Scientist: An aspartate sits in a loop just ahead of a strand on our target, a putative restriction endonuclease domain-containing protein from Nostocales.

The target sequence is MARKHSLRSAKPITIPATGSEPEPDVAIVQPLRTIYRTRHPYPENVFLIIEYSNTSLNKDLDPKKKAYAVAGILEYWVVDLQNHVLKVFRNPVNGSYTDEVTLVDGEISPVSFPEIKISVKRLLT

The starting minibinder is MEEEEEELEEEIGGWKIYRRGNTAEIYSPDEDFLLIVSLEALDPVIKNLLPILTARRRRRRRRRRR

Folding the sequences together gives this model.
Amino acid sequence: MARKHSLRSAKPITIPATGSEPEPDVAIVQPLRTIYRTRHPYPENVFLIIEYSNTSLNKDLDPKKKAYAVAGILEYWVVDLQNHVLKVFRNPVNGSYTDEVTLVDGEISPVSFPEIKISVKRLLT
Amino acid sequence: MEEEEEELEEEIGGWKIYRRGNTAEIYSPDEDFLLIVSLEALDPVIKNLLPILTARRRRRRRRRRR
Repeated sequence: MARKHSLRSAKPITIPATGSEPEPDVAIVQPLRTIYRTRHPYPENVFLIIEYSNTSLNKDLDPKKKAYAVAGILEYWVVDLQNHVLKVFRNPVNGSYTDEVTLVDGEISPVSFPEIKISVKRLLT
Repeated sequence: MEEEEEELEEEIGGWKIYRRGNTAEIYSPDEDFLLIVSLEALDPVIKNLLPILTARRRRRRRRRRR
């Protein structure tokens, strides 16, 4: 039985340009299978990041949103379980997402998988 | 499905779930993408997200190339 100690305390996304390794709740990535047992995904491997949040605003800015935009992650969703809304961030340019939408119902498709239609209300329950 | 560093495989609706430290790797039944999920998000992903993804990826298999 072989174990990969390099995967202990795993950090889900490796951003080599900045050396940061943010840990999203969900990352939908290229299916590189066993490669991810020896390294984390890089930003180019990531199709979509989803974070589940029951945190209000107020305190500090959301460093994950900034880190993902700086990394060039194509699409980032925040499932706001407190307010029951889905926030969608797309099109990272110069370290910021320039496309932002807030949804409360209906369907949404990830940019990378336009054929996948996801019920917003099912995500929010 | 214990703690420690044992990798426990679990299969739900064709999705294969592997636990890696503080994350889980979930392979789609059609193997066209992979989810990397924090342990805190694992339950809502299994119950709410995977069924949606499975239903949208189904294809009829009237004839299969060999």

How do they meet?

Colleague: Every structure and binding effect here is computed, not measured in a laboratory. That aspartate is target D25. The binder's fourth strand pairs with target D25, A27 and V29 through backbone hydrogen bonds, while its helix lies against target I116, I118 and R122. Each round edits the incumbent, the best design so far.

Scientist: Would S38->K and P44->R strengthen the binder's grip?

Colleague: Yes, predicted binding is far stronger, and both edits carry forward. On the pairing strand, K38 keeps serine's backbone bond to target D25, packs along target E23 and P24, and hydrogen-bonds to the E23 backbone. In the helix, P44 only grazed target Y52, whereas R44 packs against Y52 and L81 and bonds to the backbone of target T125. Longer reach plausibly helps, though this round cannot divide the credit.

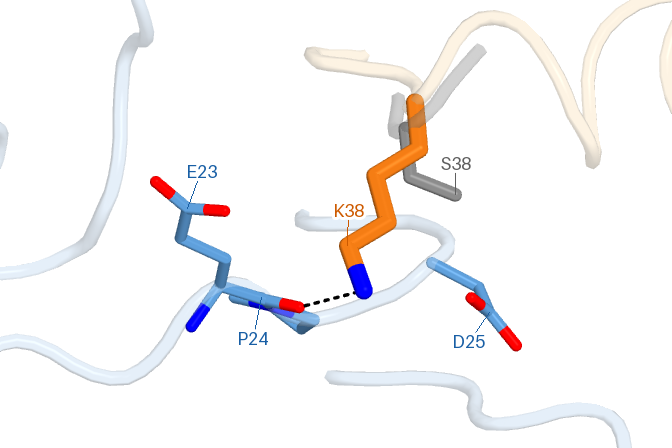
S38->K beside target E23, P24 and D25, with the old side chain gray, the new one orange and target residues blue. In every panel, a dashed line is a polar contact in that particular model; the description keeps to bonds found in a majority of the models.

Scientist: Is the binder improved by E25->T and L34->R?

Colleague: It appears not; predicted binding worsens. On the binder's third strand, T25 gives up glutamate's salt bridge to target K11. On the pairing strand, R34 keeps the backbone bond but loses leucine's packing on target V29 and Y36, and brings positive charge near target R33. Either edit could be costly.

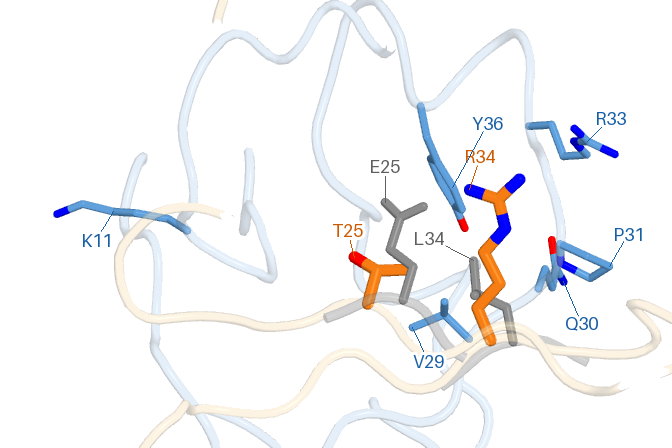
L34->R and E25->T with target K11, V29, P31, R33 and Y36.

Scientist: True or false: with E5->N, L34->Y and N48->F, the binder no longer binds as well as the incumbent.

Colleague: True, it is predicted to bind less well. Binder N5, in a loop, drops a salt bridge to target R37. Y34 lies against target P31, R33 and Y36, but its side chain leaves V29. In the helix, F48 trades a hydrogen bond to the target R122 backbone for packing on R122 and T125. The new aromatic contacts apparently don't repay the losses.

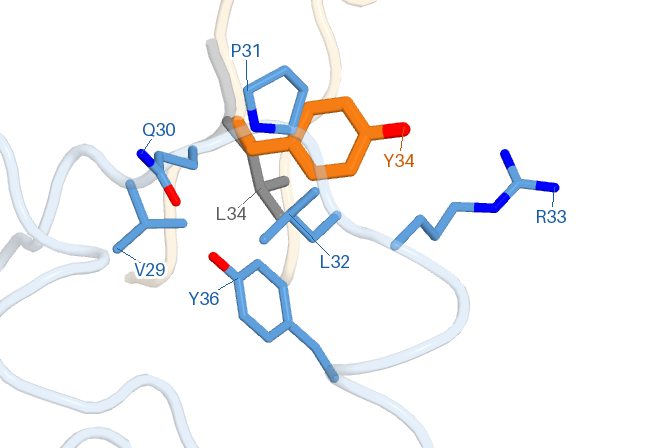
L34->Y with target V29, P31, R33 and Y36.

Scientist: Would E3->M and L53->F tighten the grip?

Colleague: No, the modelled grip weakens. Binder position 3 makes no lasting contact either way. In the helix, F53 exchanges leucine's contact with target I118 for I28 and I116, while binder F33 loses target I116. The added ring may crowd its neighbor on this hydrophobic patch.

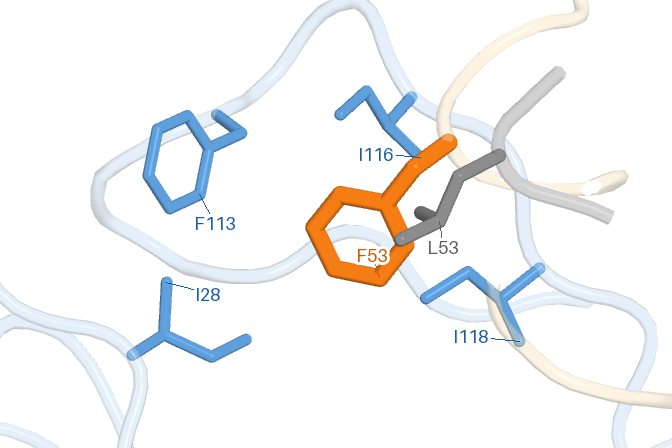
L53->F among target I28, F113, I116 and I118.

Scientist: Do T23->I and L34->R improve the binder?

Colleague: It appears not; computed binding falls. Position 23, on the binder's third strand, only skims the target with either residue. R34 holds on to target V29 this time but loses P31 and Y36. Both arginine designs lose that tyrosine contact, suggesting the spot prefers an uncharged side chain.

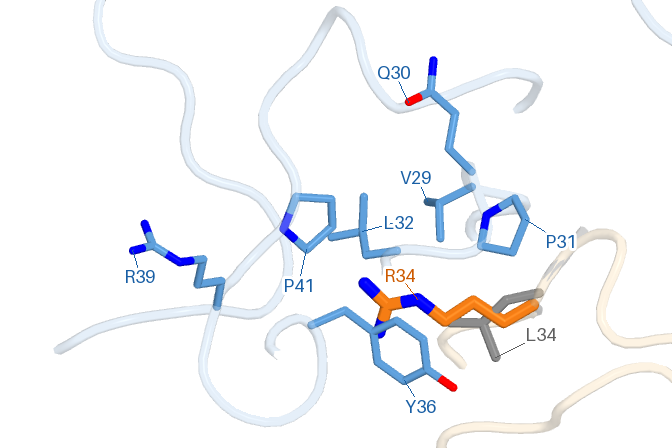
L34->R with target V29, P31 and Y36.

Scientist: True or false: E6->F with L35->K leaves the binder binding less well than the incumbent.

Colleague: True, and the predicted drop is large. No reliable bound arrangement emerges, so there are no new contacts to read. Binder E6, in a loop, had no stable partner, but L35 on the pairing strand rested on target V26 and I28. Burying a charge against those hydrophobic residues is the likelier problem.

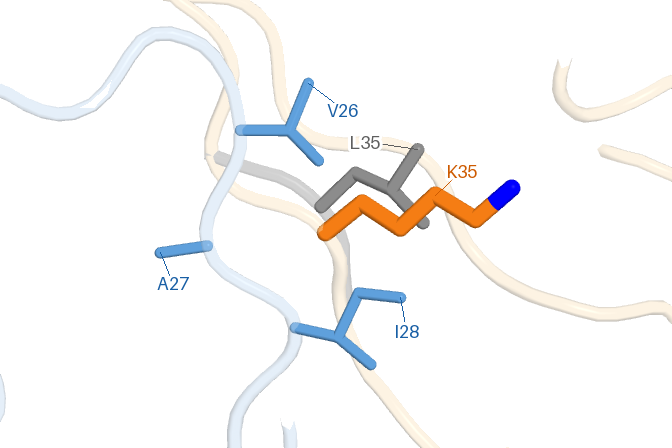
L35->K with target V26, A27 and I28.

Scientist: Would E31->D and L35->F strengthen binding?

Colleague: No, it is expected to weaken. Binder D31 forms a salt bridge with target R33, which the loop's glutamate only brushed. F35 keeps target I28 but loses V26. Hydrophobicity alone may not suffice here, since a rigid ring fits differently from branched leucine.

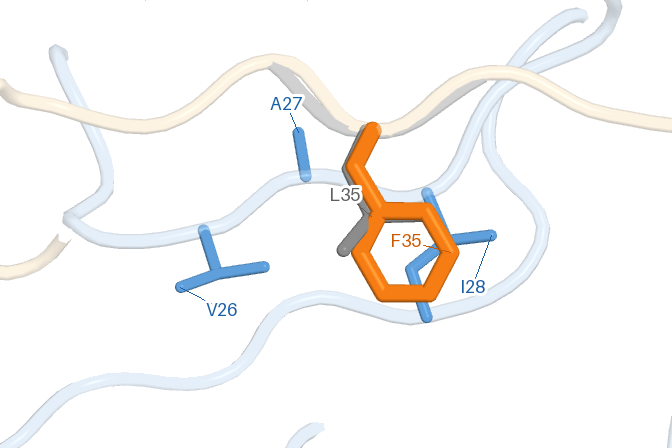
L35->F with target V26, A27 and I28.

Scientist: Is the binder better with Y18->Q, E31->M and A41->L?

Colleague: It appears not; predicted binding declines. Binder position 18, on the second strand, has no consistent contact before or after, and M31 remains marginal. Helix residue L41 touches target D25 and Y52, just as alanine did. Meanwhile binder L35, I36 and K38 lose target V26, P41 and P24, respectively, so the extra bulk perhaps nudges the strand aside.

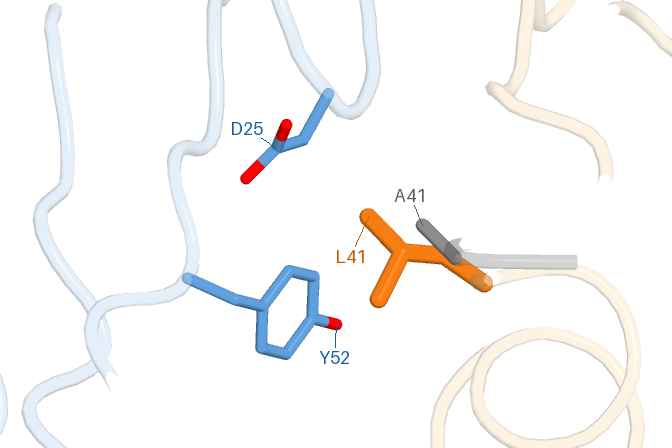
A41->L with target D25 and Y52.

Scientist: True or false: with E25->F and K38->A, the binder falls behind the incumbent.

Colleague: False; it is predicted to bind about as well, and the incumbent stays. Binder F25 loses the salt bridge to target K11. A38 gives up target E23 and P24 but retains its packing and backbone bond with D25. Unless the edits offset each other, the lost contacts seem dispensable, which hints that R44 mattered more in the first round.

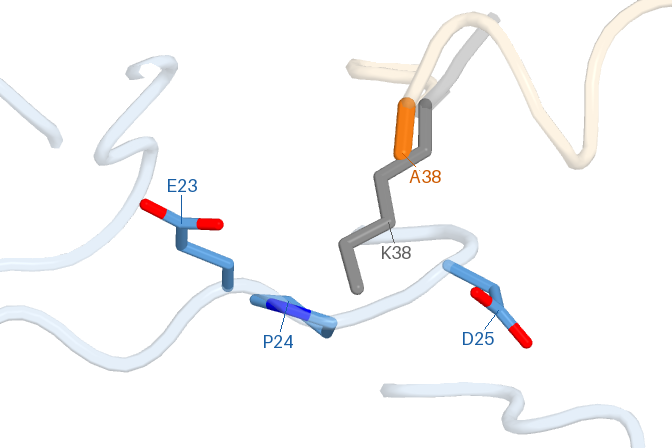
K38->A beside target E23, P24 and D25.

Scientist: Would V37->F and L53->F give a firmer grip?

Colleague: No, the computed grip is far weaker. On the pairing strand, F37 touches target V26, as valine did. F53 moves from target I118 to I28, F113 and I116. Binder F33 again loses target I116, and binder L35 loses V26. I infer that the rings overfill the space between the proteins.

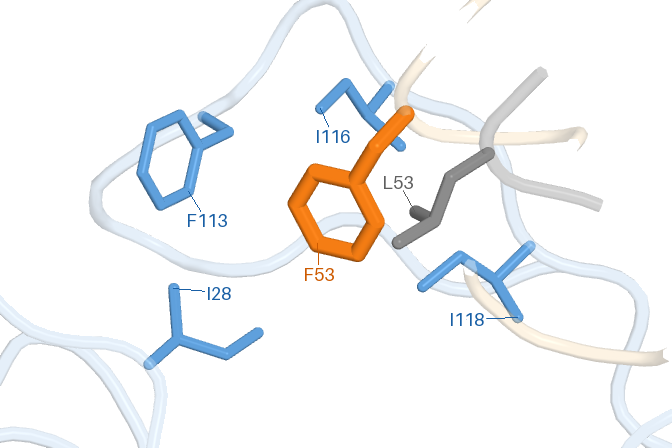
L53->F with target I28, F113, I116 and I118.

Scientist: Is the design improved by Y27->R, L34->P and L49->M?

Colleague: It appears not; predicted binding is much worse, and the model finds no convincing placement. Proline lacks the amide hydrogen that lets binder L34 donate a backbone bond when pairing with target V29. Binder Y27, on the third strand, lay against target R33, which could repel an arginine. Helix residue L49 made only glancing contacts. The blame cannot be separated.

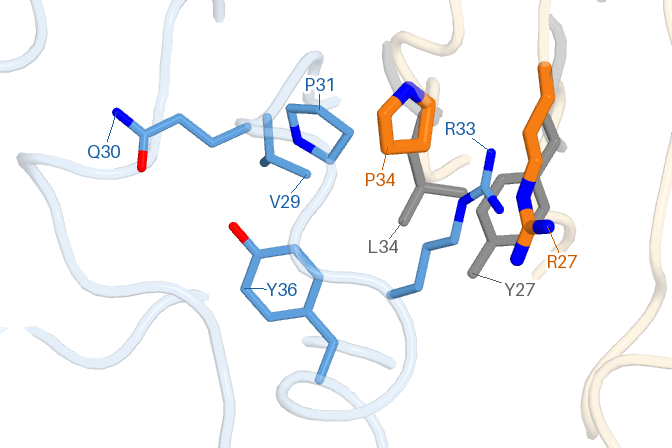
L34->P and Y27->R with target V29, P31, R33 and Y36.

Scientist: True or false: after F33->I and L35->Q, the binder no longer matches the incumbent.

Colleague: True, modelled binding is weaker. The binder's loop residue F33 spanned target I28, F47, F113 and I116, while isoleucine reaches only F113. Polar Q35 scarcely meets target V26 and I28, where leucine packed. Both edits seem to leave hydrophobic surface poorly covered.

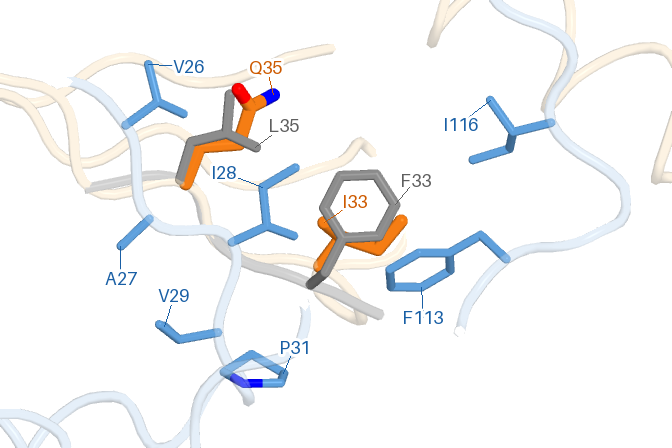
F33->I and L35->Q with target V26, I28, F113 and I116.

Scientist: Would D32->P, L34->M and R56->Y strengthen the grip?

Colleague: Yes, predicted binding strengthens, and this becomes the incumbent. In the binder's loop, D32 hardly reached target P31, whereas P32 packs on target F113 and may stiffen the turn. Flexible, uncharged M34 keeps the backbone bond and leucine's contacts with target V29, P31 and Y36, while adding R33. In the helix, Y56 retains target I116 and adds E115. Each is a plausible contributor, but none is tested alone.

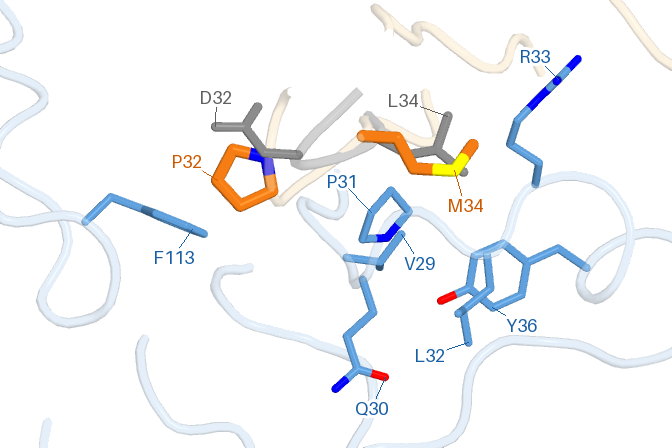
L34->M and D32->P with target V29, P31, R33, Y36 and F113.

Scientist: Is this binder improved by P32->D and R44->P?

Colleague: It appears not; computed binding drops sharply. Both edits restore starting residues. Binder D32 lets go of target F113. P44 touches target Y52 but loses L81 and the hydrogen bond to the T125 backbone. That supports the value of P32, R44 or both.

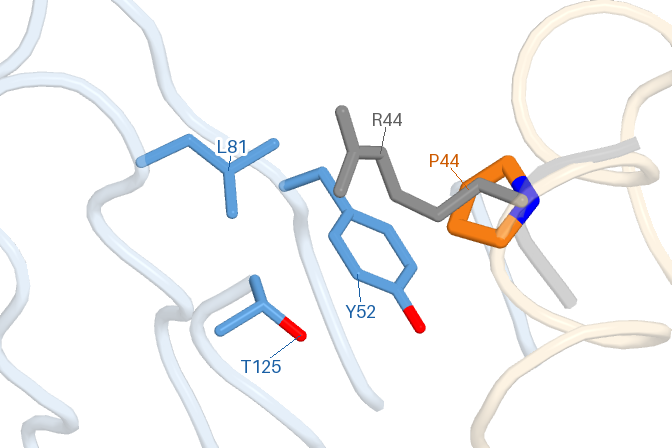
R44->P with target Y52, L81 and T125.

Scientist: True or false: with I36->V, K38->Y and V45->W, the binder binds less well than the incumbent.

Colleague: True, by a wide predicted margin. The strand's backbone bonds survive, but the shorter V36 loses target V29 and Y36. Y38 loses target E23, P24 and the salt bridge that lysine makes to D25 in this incumbent. In the helix, W45 presses on target V26, which valine only grazed, and binder R44 loses target L81. Since alanine at 38 seemed tolerated, I suspect added bulk or the shortened 36 more than the missing lysine.

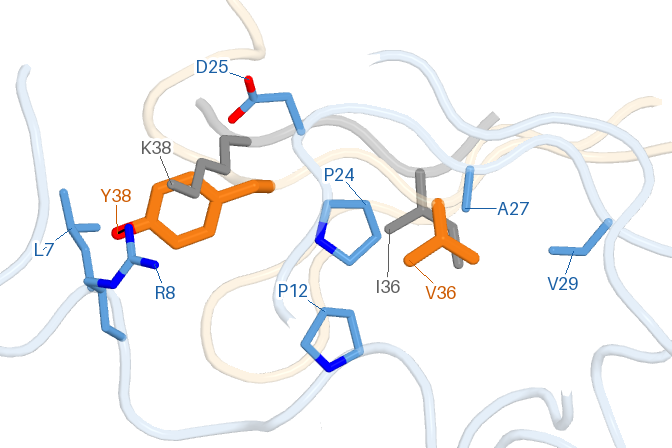
K38->Y and I36->V with target P24, D25, A27 and V29.

Scientist: Would E40->K and I52->A strengthen the hold on the target?

Colleague: Yes, binding is predicted to strengthen, and both edits are kept. Binder E40, in the helix, placed a negative charge near target D25, and K40 replaces that likely repulsion with a salt bridge. A52 keeps target I118 but gives up packing on R122, whose backbone regains a hydrogen bond from binder N48. Charge matching is the simplest explanation, though alanine may also let the helix settle.

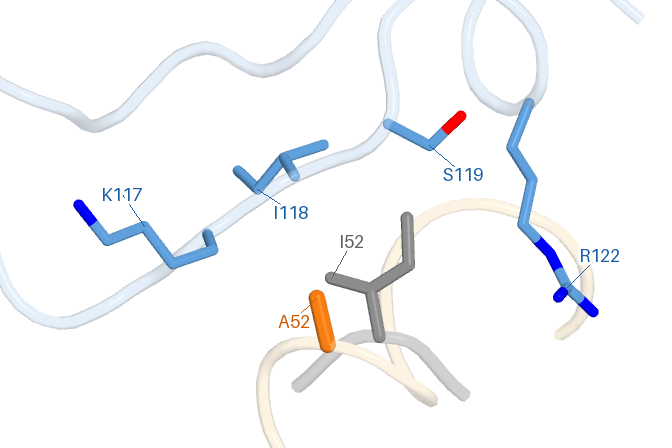
I52->A with target K117, I118, S119 and R122.

Scientist: Which design comes out best overall?

Colleague: That last one, predicted to bind far better than the start, with a confidently modelled interface. It carries D32->P, L34->M, S38->K, E40->K, P44->R, I52->A and R56->Y.

Its sequence is MEEEEEELEEEIGGWKIYRRGNTAEIYSPDEPFMLIVKLKALDRVIKNLLPALTAYRRRRRRRRRR

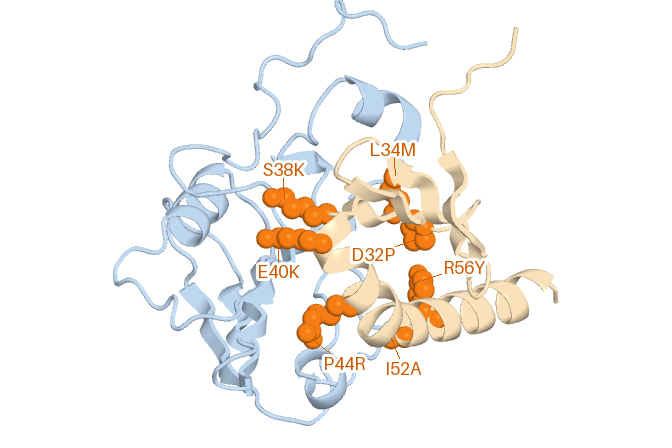
The whole final complex, with the target pale blue, the binder pale orange and side chains that differ from the start as orange spheres.

Scientist: So what does this target want from a binder?

Colleague: The predictions favor a strand whose positions 34, 36 and 38 pair with target V29, A27 and D25. Along it, they favor methionine or leucine at 34, leucine at 35, isoleucine at 36 and valine at 37. The target's hydrophobic patch around I28, F113 and I116 suits binder P32, F33, L53 and Y56. In the helix, they favor lysine at 40 facing target D25, arginine at 44 reaching target L81 and T125, and small residues at 41 and 52. Lysine at 38 seems optional.

They disfavor proline in the pairing strand, arginine or tyrosine at 34, polar or aromatic residues at 35, and large rings at 37, 38, 45 or 53. Because the edits all come in groups, each of these preferences is an inference.